Tuning an antibody against CutA

The target is the bacterial divalent-cation tolerance protein CutA: MRLIMCSCPKEVADTIANAVVESRLAALVNAVSGVKTTSLRKEAPCVQEETVLFIQTPIEHLEPLFELLASLHPSKAPAIIALPITSGNYEYLKWAEETLVSQTRTNNSSEI

The starting antibody Fv, numbered sequentially along each chain, is: VH: QVQLVQSGSEVKKPGASVTVSCKASGYTFTYYNIHWVRQAPGQGLEWIGWILPGSAFTNYGQKFEDRVSMTRETSISTAYMELRSLRSDDTAVYYCLTLVFYGGTSFYYWGQGTLVTVSS VL: DIQMTQSPSTLSASVGDRVTITCRASQTVNNYLAWYQQKPGKAPNILIYKNPTLYNGVPARFSGGGSGTEFTLTISGLQPDDFATYYCQQYYNSSWTFGQGTKVEIK

Structure prediction before any mutation:
């Protein structure tokens, strides 16, 4: 399991979250609104308001998830990073993984 | 089956505007960008921009920012691309396309293309 | 913008030949690179996505190579149906760019 952090404009956050779940790349997405992001732009500090998405996904879905996020993100260098999940509640992690496997098999059979 | 069906060919005079429509079916229209790409006769593919139908958020190629508008009507799953202040070098086939993600796999769907001819 | 440069612009070959088309990106695109085939009067058809993954239904004589900034499309055992124009495309981000195309012609 990996934890993905994706910072994006608030205008696209809900659509990205819905697309991630509907495409069966994660069982859920957490959205944190009102995030102040400070970075250097042309050697000066710039502050923007963004939404941060937290996405938990099995390793086998990591690459397709990055592909989806990059395809929907307006930035030419989207802030998408992955962190390892070293431990967690067993029943929660089991649910998250099993939900994806079951739904993926059911929905993919008509397209393959 | 996923389909993207575009409006018919158009003939325009320089200085006019054109709007091409792209009707989507077979997937959740609001979740995936609709990209627009054009190809002038005998030339390569040129990316124009995209719209995210769920939010109406747009991202335009720098060449087109001043002349293009992309919109959509979610109730009929249709995207629109308007190109203004037409010139003869805007003569091209205009394509809509989408990249749909499902079950860890990427799926590519192209519209059939719309010929826009700009002549005086 | 990420610039995509294909070579050669035109390639003459015979049926049965092995041909290789090169695509160079101005910065890394990792493996977020696609290849398309286009025949006159038709929309492009995807051959390879997320280099080197072969799109479903595409013949095995097509293969992708490279990564990062330098990519290849190889056709092993060229068939009559393969005389077409080929494009690379980066989708490392949502601001897509295409190579200028490579026309594969009969010798």
């Amino acid at each position: 399991m990996r934890l993905i952090m994706c910072s994006c404009p608030k205008e696209v956050a809900d659509t990205i979250a819905n697309a991630v779940v509907e495409s069966r790349l994660a069982a859920l997405v957490n959205a944190v609104s009102g995030v102040k992001t400070t970075s250097l732009r042309k050697e000066a500090p710039c502050v923007q308001e963004e939404t941060v998405l937290f996405i938990q996904t099995p390793i086998e879905h990591l690459e397709p998830l990055f592909e989806l996020l990059a395809s929907l993100h307006p930035s030419k260098a989207p802030a998408i990073i992955a962190l390892p999940i070293t431990s967690g509640n067993y029943e929660y992690l089991k649910w998250a993984e099993e939900t994806l496997v079951s739904q993926t098999r059911t929905n993919n059979s008509s397209e393959i | 089956q996923v389909q993207l069906v575009q409006s018919g060919s158009e003939v325009k005079k320089p200085g006019a505007s054109v709007t091409v429509s792209c009707k989507a079916s077979g997937y959740t229209f609001t979740y995936y960008n609709i990209h627009w790409v054009r190809q002038a006769p005998g030339q390569g593919l040129e990316w124009i921009g995209w719209i995210l139908p769920g939010s109406a958020f747009t991202n335009y190629g720098q060449k087109f920012e001043d002349r293009v508008s992309m919109t959509r009507e979610t109730s009929i799953s249709t995207a629109y691309m308007e190109l203004r202040s037409l010139r003869s070098d805007d003569t091209a086939v205009y394509y809509c396309l989408t990249l749909v993600f499902y079950g860890g796999t990427s799926f590519y769907y192209w519209g059939q293309g719309t010929l826009v001819t700009v002549s005086s | 913008d990420i610039q995509m440069t294909q070579s050669p612009s035109t390639l003459s070959a015979s049926v049965g030949d092995r041909v290789t088309i090169t695509c160079r990106a101005s910065q890394t695109v990792n493996n977020y690179l696609a290849w398309y085939q286009q025949k006159p009067g038709k929309a492009p058809n995807i051959l390879i996505y997320k280099n080197p993954t072969l799109y479903n239904g595409v013949p095995a004589r097509f293969s992708g190579g490279g990564s990062g900034t330098e990519f290849t499309l190889t056709i092993s055992g060229l068939q009559p149906d393969d005389f077409a124009t080929y494009y690379c495309q980066q989708y490392y981000n949502s601001s897509w760019t295409f190579g200028q195309g490579t026309k594969v012609e009969i010798k």

All structures and outcomes here are computer predictions, unconfirmed by experiment.

What does light K50R do to the starting design? The lysine, in CDR-L2, rests against target E63. With arginine, the modelled interaction gets much stronger. R50 keeps that contact, reaches target P64 and forms a salt bridge with target E67, probably helped by its longer reach and broad charged tip. This variant becomes the template, the best design so far, against which the next mutation is judged.

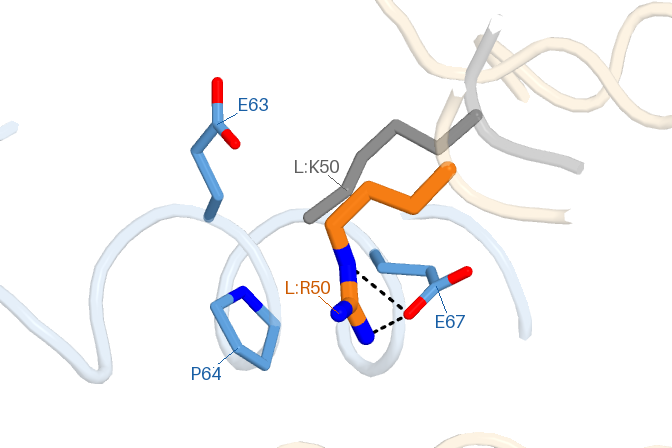
Light K50R with target E63, P64 and E67, showing the old side chain in gray, the new one in orange and the target in blue. These views use one predicted model apiece and draw its polar contacts as dashes; the discussion ignores those that don't recur across predictions.

How does light S94W fare? This CDR-L3 serine touches target S71 and hydrogen-bonds to the backbone of A70 and H73. The mutation is predicted to be deleterious and is dropped. Tryptophan lies against target S75 and K76 instead, losing those bonds, and the salt bridge from light D1 to K76 disappears. The bulky ring may displace the loop.

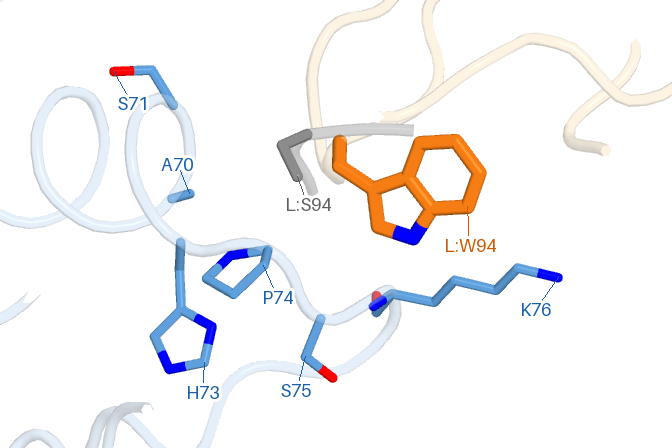
Light S94W with target A70, S71 and H73 to K76.

What about heavy G103R with light Y92P? The CDR-H3 glycine makes a backbone hydrogen bond with target S23, while the CDR-L3 tyrosine only grazes target A70. The pair outperforms in silico and joins the template. R103 keeps the S23 bond and adds bonds to the backbone of target L100 and V101, despite lying near the like-charged R24. P92 settles against target A70 and S71. Either mutation could account for the gain.

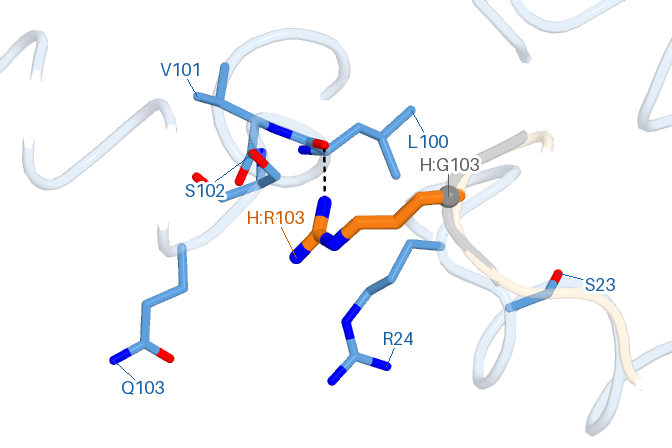
Heavy G103R with target S23, R24 and L100 to Q103.

What happens when heavy F101I accompanies light S94W? F101, in CDR-H3, lies on the target helix at E67, L68 and S71, and S94 now touches target K76. The calculation strongly disfavors the pair. Isoleucine loses S71, tryptophan spreads over target P74 to K76, and heavy W50 parts from P74. Having already underperformed alone, S94W is the likelier cause.

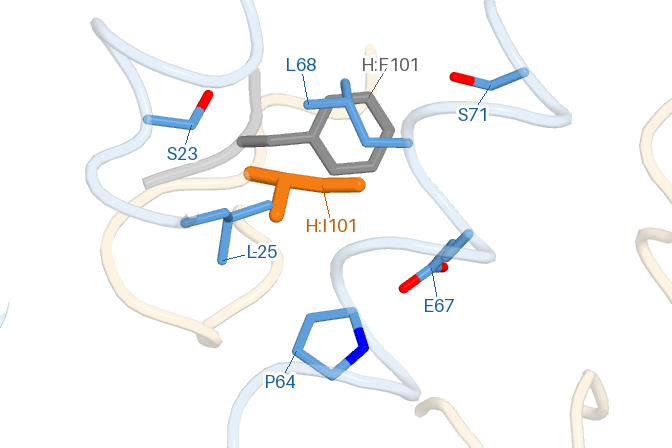
Heavy F101I with target P64, E67, L68 and S71.

What follows from heavy N33S/S55G? N33, in CDR-H1, hydrogen-bonds to the backbone of target S71, and S55, in CDR-H2, touches target V12. The pair is predicted to be neutral, so the template stays. Both interactions fade, but heavy P53 gains contact with target T15 and L72, which may compensate.

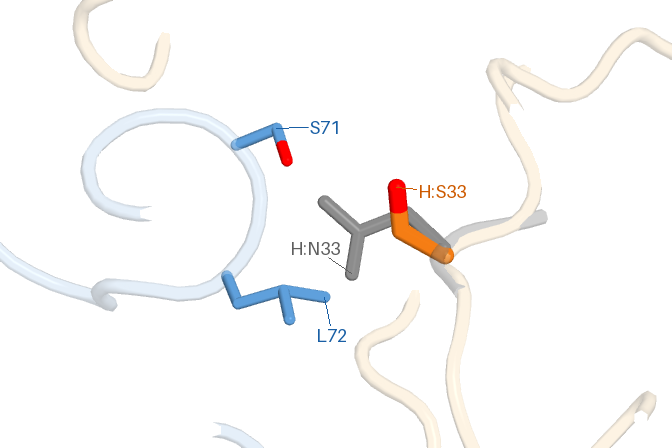
Heavy N33S with target S71 and L72.

How does the interface respond to heavy F101E/R103F? F101 covers target E67, L68 and S71, while R103 bonds to the backbone of target S23, L100 and V101. The variant underperforms badly in silico and is set aside. No reliable pose emerges, so its contacts are unknown. Plausibly, glutamate is unwelcome beside acidic E67 and hydrophobic L68, and phenylalanine cannot supply arginine's side-chain hydrogen bonds.

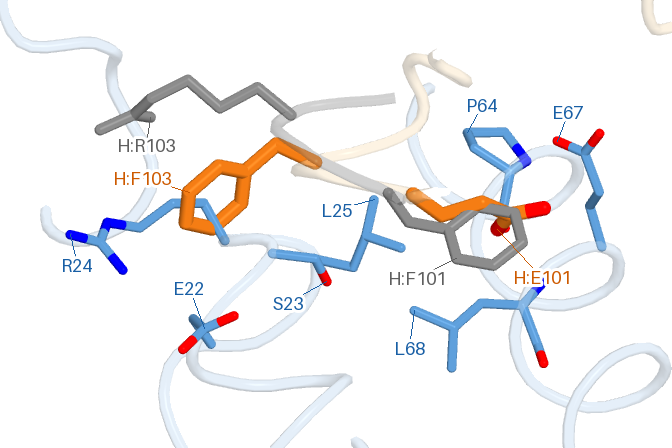
Heavy F101E/R103F laid onto the template's pose, with target S23, R24, E67 and L68.

What comes of heavy L52F/S55P/Y108S with light Y49M? In CDR-H2, L52 sits against target T15 and L72, and S55 against V12; both tyrosines merely brush target E67. The modelled interaction gets much weaker, and the template stands. F52 adds contact with V12 and P55 retains it, but heavy T28 and Y32 lose their hydrogen bonds to target E22, and heavy W50 leaves P74. A bulkier, stiffer loop may shift the heavy chain, though no mutation is isolated.

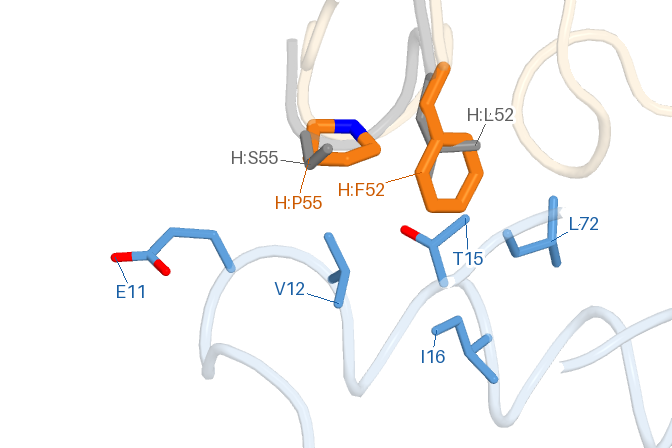
Heavy L52F/S55P with target E11, V12, T15, I16 and L72.

Where does heavy Y31M/R103W lead? Y31, in CDR-H1, lies across target N18, A19 and E22, and R103 reaches the target backbone at L100 and V101. The pair is predicted to be strongly deleterious and is discarded. Methionine keeps the tyrosine's contacts. Tryptophan keeps the backbone bond to target S23 and touches R24 and L100, but loses the other hydrogen bonds, a plausible source of the decline.

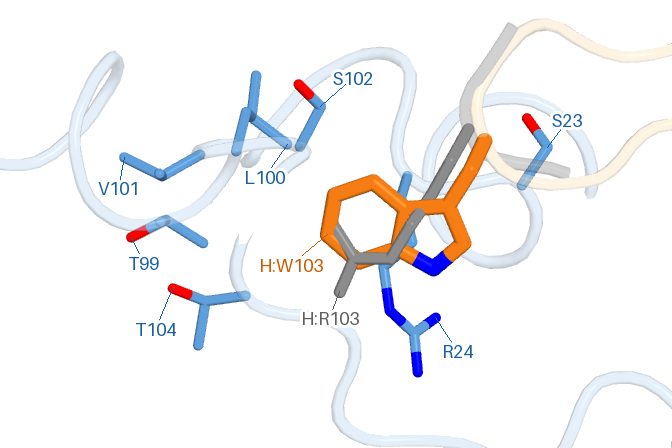
Heavy R103W with target S23, R24 and T99 to S102.

What is the effect of heavy T28S/S55D/V100I with light P52S? T28 hydrogen-bonds to target E22 and S55 touches target V12, while heavy V100 and light P52 have no lasting contact. The set is heavily disfavored by the calculation and is not kept. Without a dependable pose, the cause is unclear, although aspartate would bring negative charge near target E11.

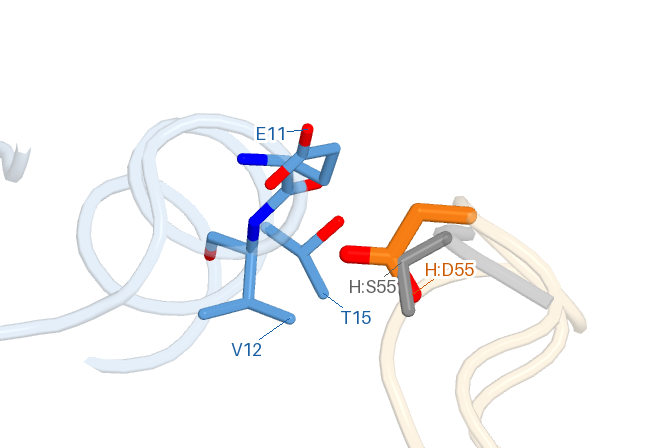
Heavy S55D laid onto the template's pose, with target E11, V12 and T15.

How about heavy Y31F/F101I/Y108F with light P52S? Y31 rests on target N18, A19 and E22, and F101 on E67, L68 and S71. Y108 skims target E67, and P52 makes no regular contact. The combination is predicted to be beneficial and becomes the template. F31 keeps the same partners, I101 retains E67 and L68, and neither F108 nor S52 steadily touches the target. Heavy Y32 gains target L68 but loses its bond to E22. These contacts do not explain the gain, but F101I and P52S, both seen earlier in weaker variants, appear tolerable here.

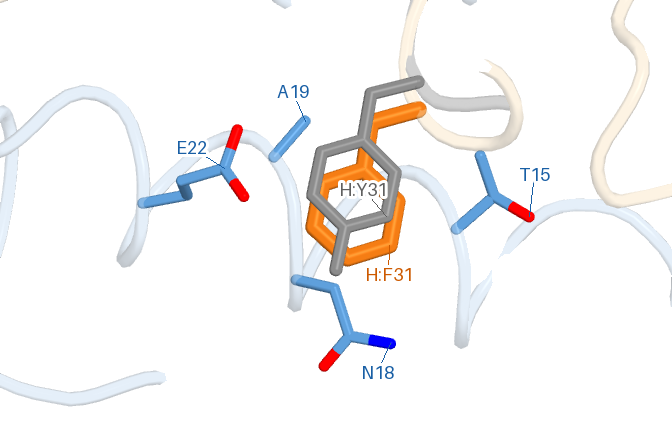
Heavy Y31F with target T15, N18, A19 and E22.

What does heavy S55V with light Y91F bring? S55 now only grazes target E11, V12 and T15, while Y91, in CDR-L3, leans on target E67 and hydrogen-bonds to it. The pair underperforms in silico and is left behind. Valine remains just as peripheral, but phenylalanine lacks the hydroxyl for the E67 bond, and light Y32 loses hold of target E63. Y91F therefore seems the more likely cause.

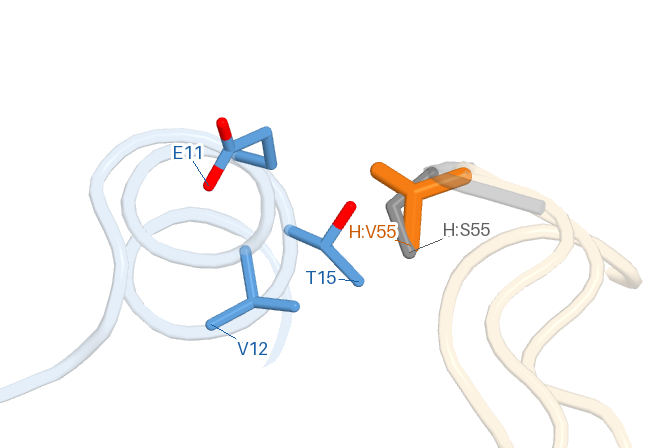
Heavy S55V with target E11, V12 and T15.

What does heavy N33A do on its own? The asparagine still hydrogen-bonds to the backbone of target S71. With alanine, the modelled interaction gets stronger, and the mutation enters the template. A33 hardly touches the target, but heavy W50 gains target L72 and H73, and heavy Y32 bonds to E22 again. A small side chain may let its neighbors settle. Together with the neutral N33S/S55G pair, this suggests the asparagine's bond is dispensable.

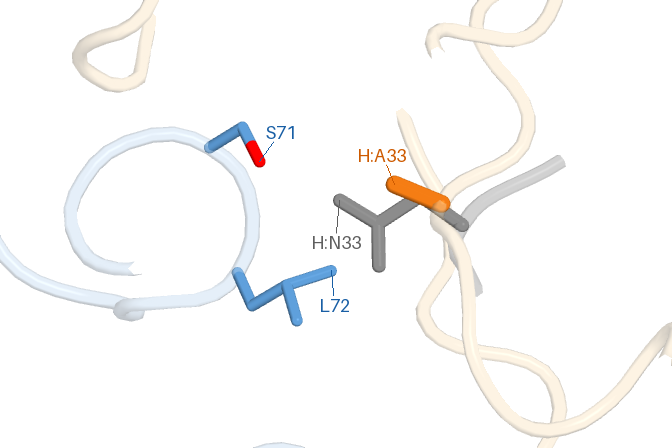
Heavy N33A with target S71 and L72.

How does heavy G104L compare? This CDR-H3 glycine has only faint contact with target L25 and P64. The mutation is predicted to be neutral and is not adopted. Leucine reaches target H61, and heavy Y32 and I101 gain hydrogen bonds to target S23. There seems to be room here, but little reward for filling it.

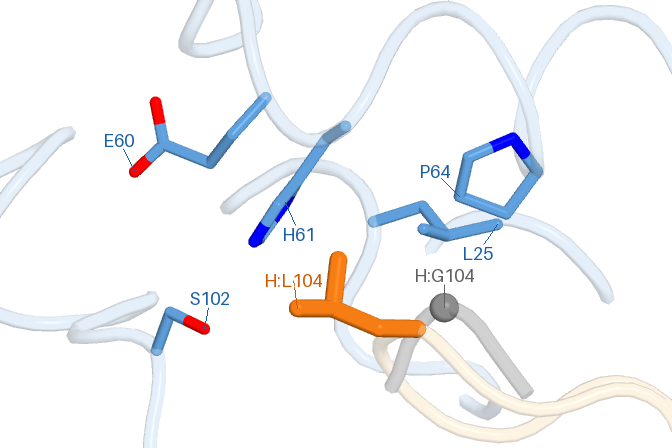
Heavy G104L with target L25, E60, H61 and P64.

What happens with heavy S106V? The serine, also in CDR-H3, hydrogen-bonds to target E67. The calculation disfavors the mutation, so serine stays. Valine still touches E67 but offers its carboxylate no hydroxyl, which probably explains the loss and echoes the variant carrying light Y91F.

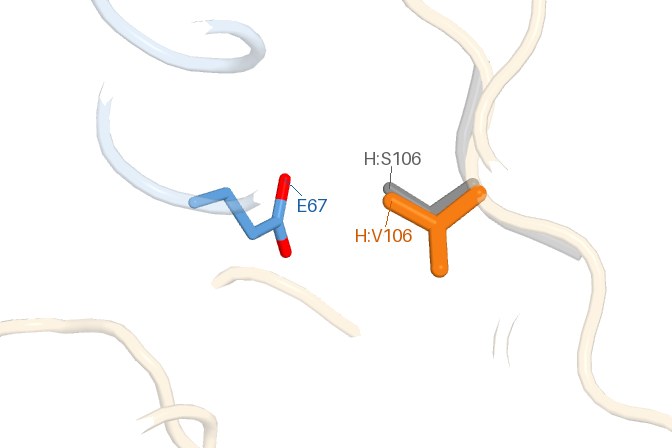
Heavy S106V with target E67.

And what of heavy F57L? This CDR-H2 ring rests on target P74. The modelled interaction is essentially unchanged, and the template keeps phenylalanine. Leucine also contacts P74, suggesting that an aliphatic side chain serves about as well, although heavy W50 loses target L72 and H73.

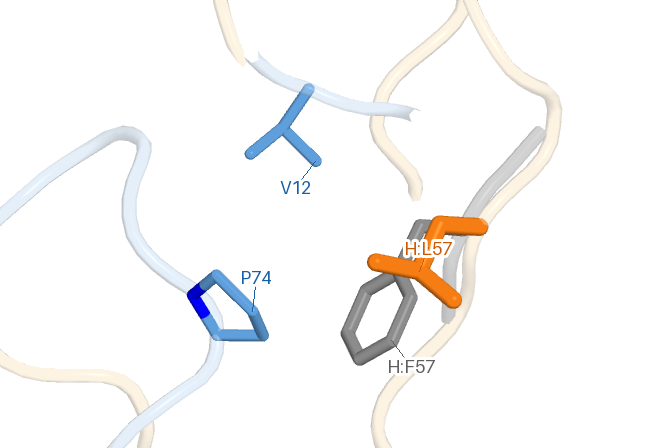
Heavy F57L with target V12 and P74.

The best design overall carries heavy Y31F/N33A/F101I/G103R/Y108F and light K50R/P52S/Y92P. It far outperforms the start in silico, with a confidently predicted interface: VH: QVQLVQSGSEVKKPGASVTVSCKASGYTFTFYAIHWVRQAPGQGLEWIGWILPGSAFTNYGQKFEDRVSMTRETSISTAYMELRSLRSDDTAVYYCLTLVIYRGTSFFYWGQGTLVTVSS VL: DIQMTQSPSTLSASVGDRVTITCRASQTVNNYLAWYQQKPGKAPNILIYRNSTLYNGVPARFSGGGSGTEFTLTISGLQPDDFATYYCQQYPNSSWTFGQGTKVEIK

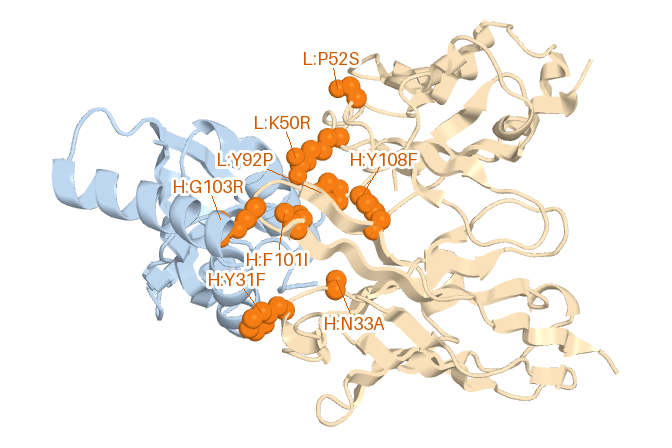
The final complex, with the target in pale blue, the binder in pale orange and the mutated side chains as orange spheres.

The predictions favor, above all, surrounding target E67 with positive charge and hydrogen-bond donors: arginine at light 50 and hydroxyls at light Y91 and heavy S106. Light Y32 holds nearby target E63, and light P92 fits against A70 and S71. They also favor arginine at heavy 103, where it reaches the target stretch from L100 to T104.

Hydrophobic side chains carry much of the remaining modelled interface. Heavy F31 covers target N18, A19 and E22, heavy I101 meets L68, and heavy W50, L52 and F57 together cover V12 and L72 to P74. Alanine is favored over asparagine at heavy 33. Polar contacts complete the site, with heavy T28 and Y32 bonding to target E22, and light D1 and N93 to target K76.

The calculations argue against tryptophan at light 94 and against removing hydroxyls that bond to E67. Less certainly, since these mutations appear only in combinations, they discourage aromatic residues at heavy 103, acidic ones at heavy 55 or 101, and a bulkier, stiffer CDR-H2.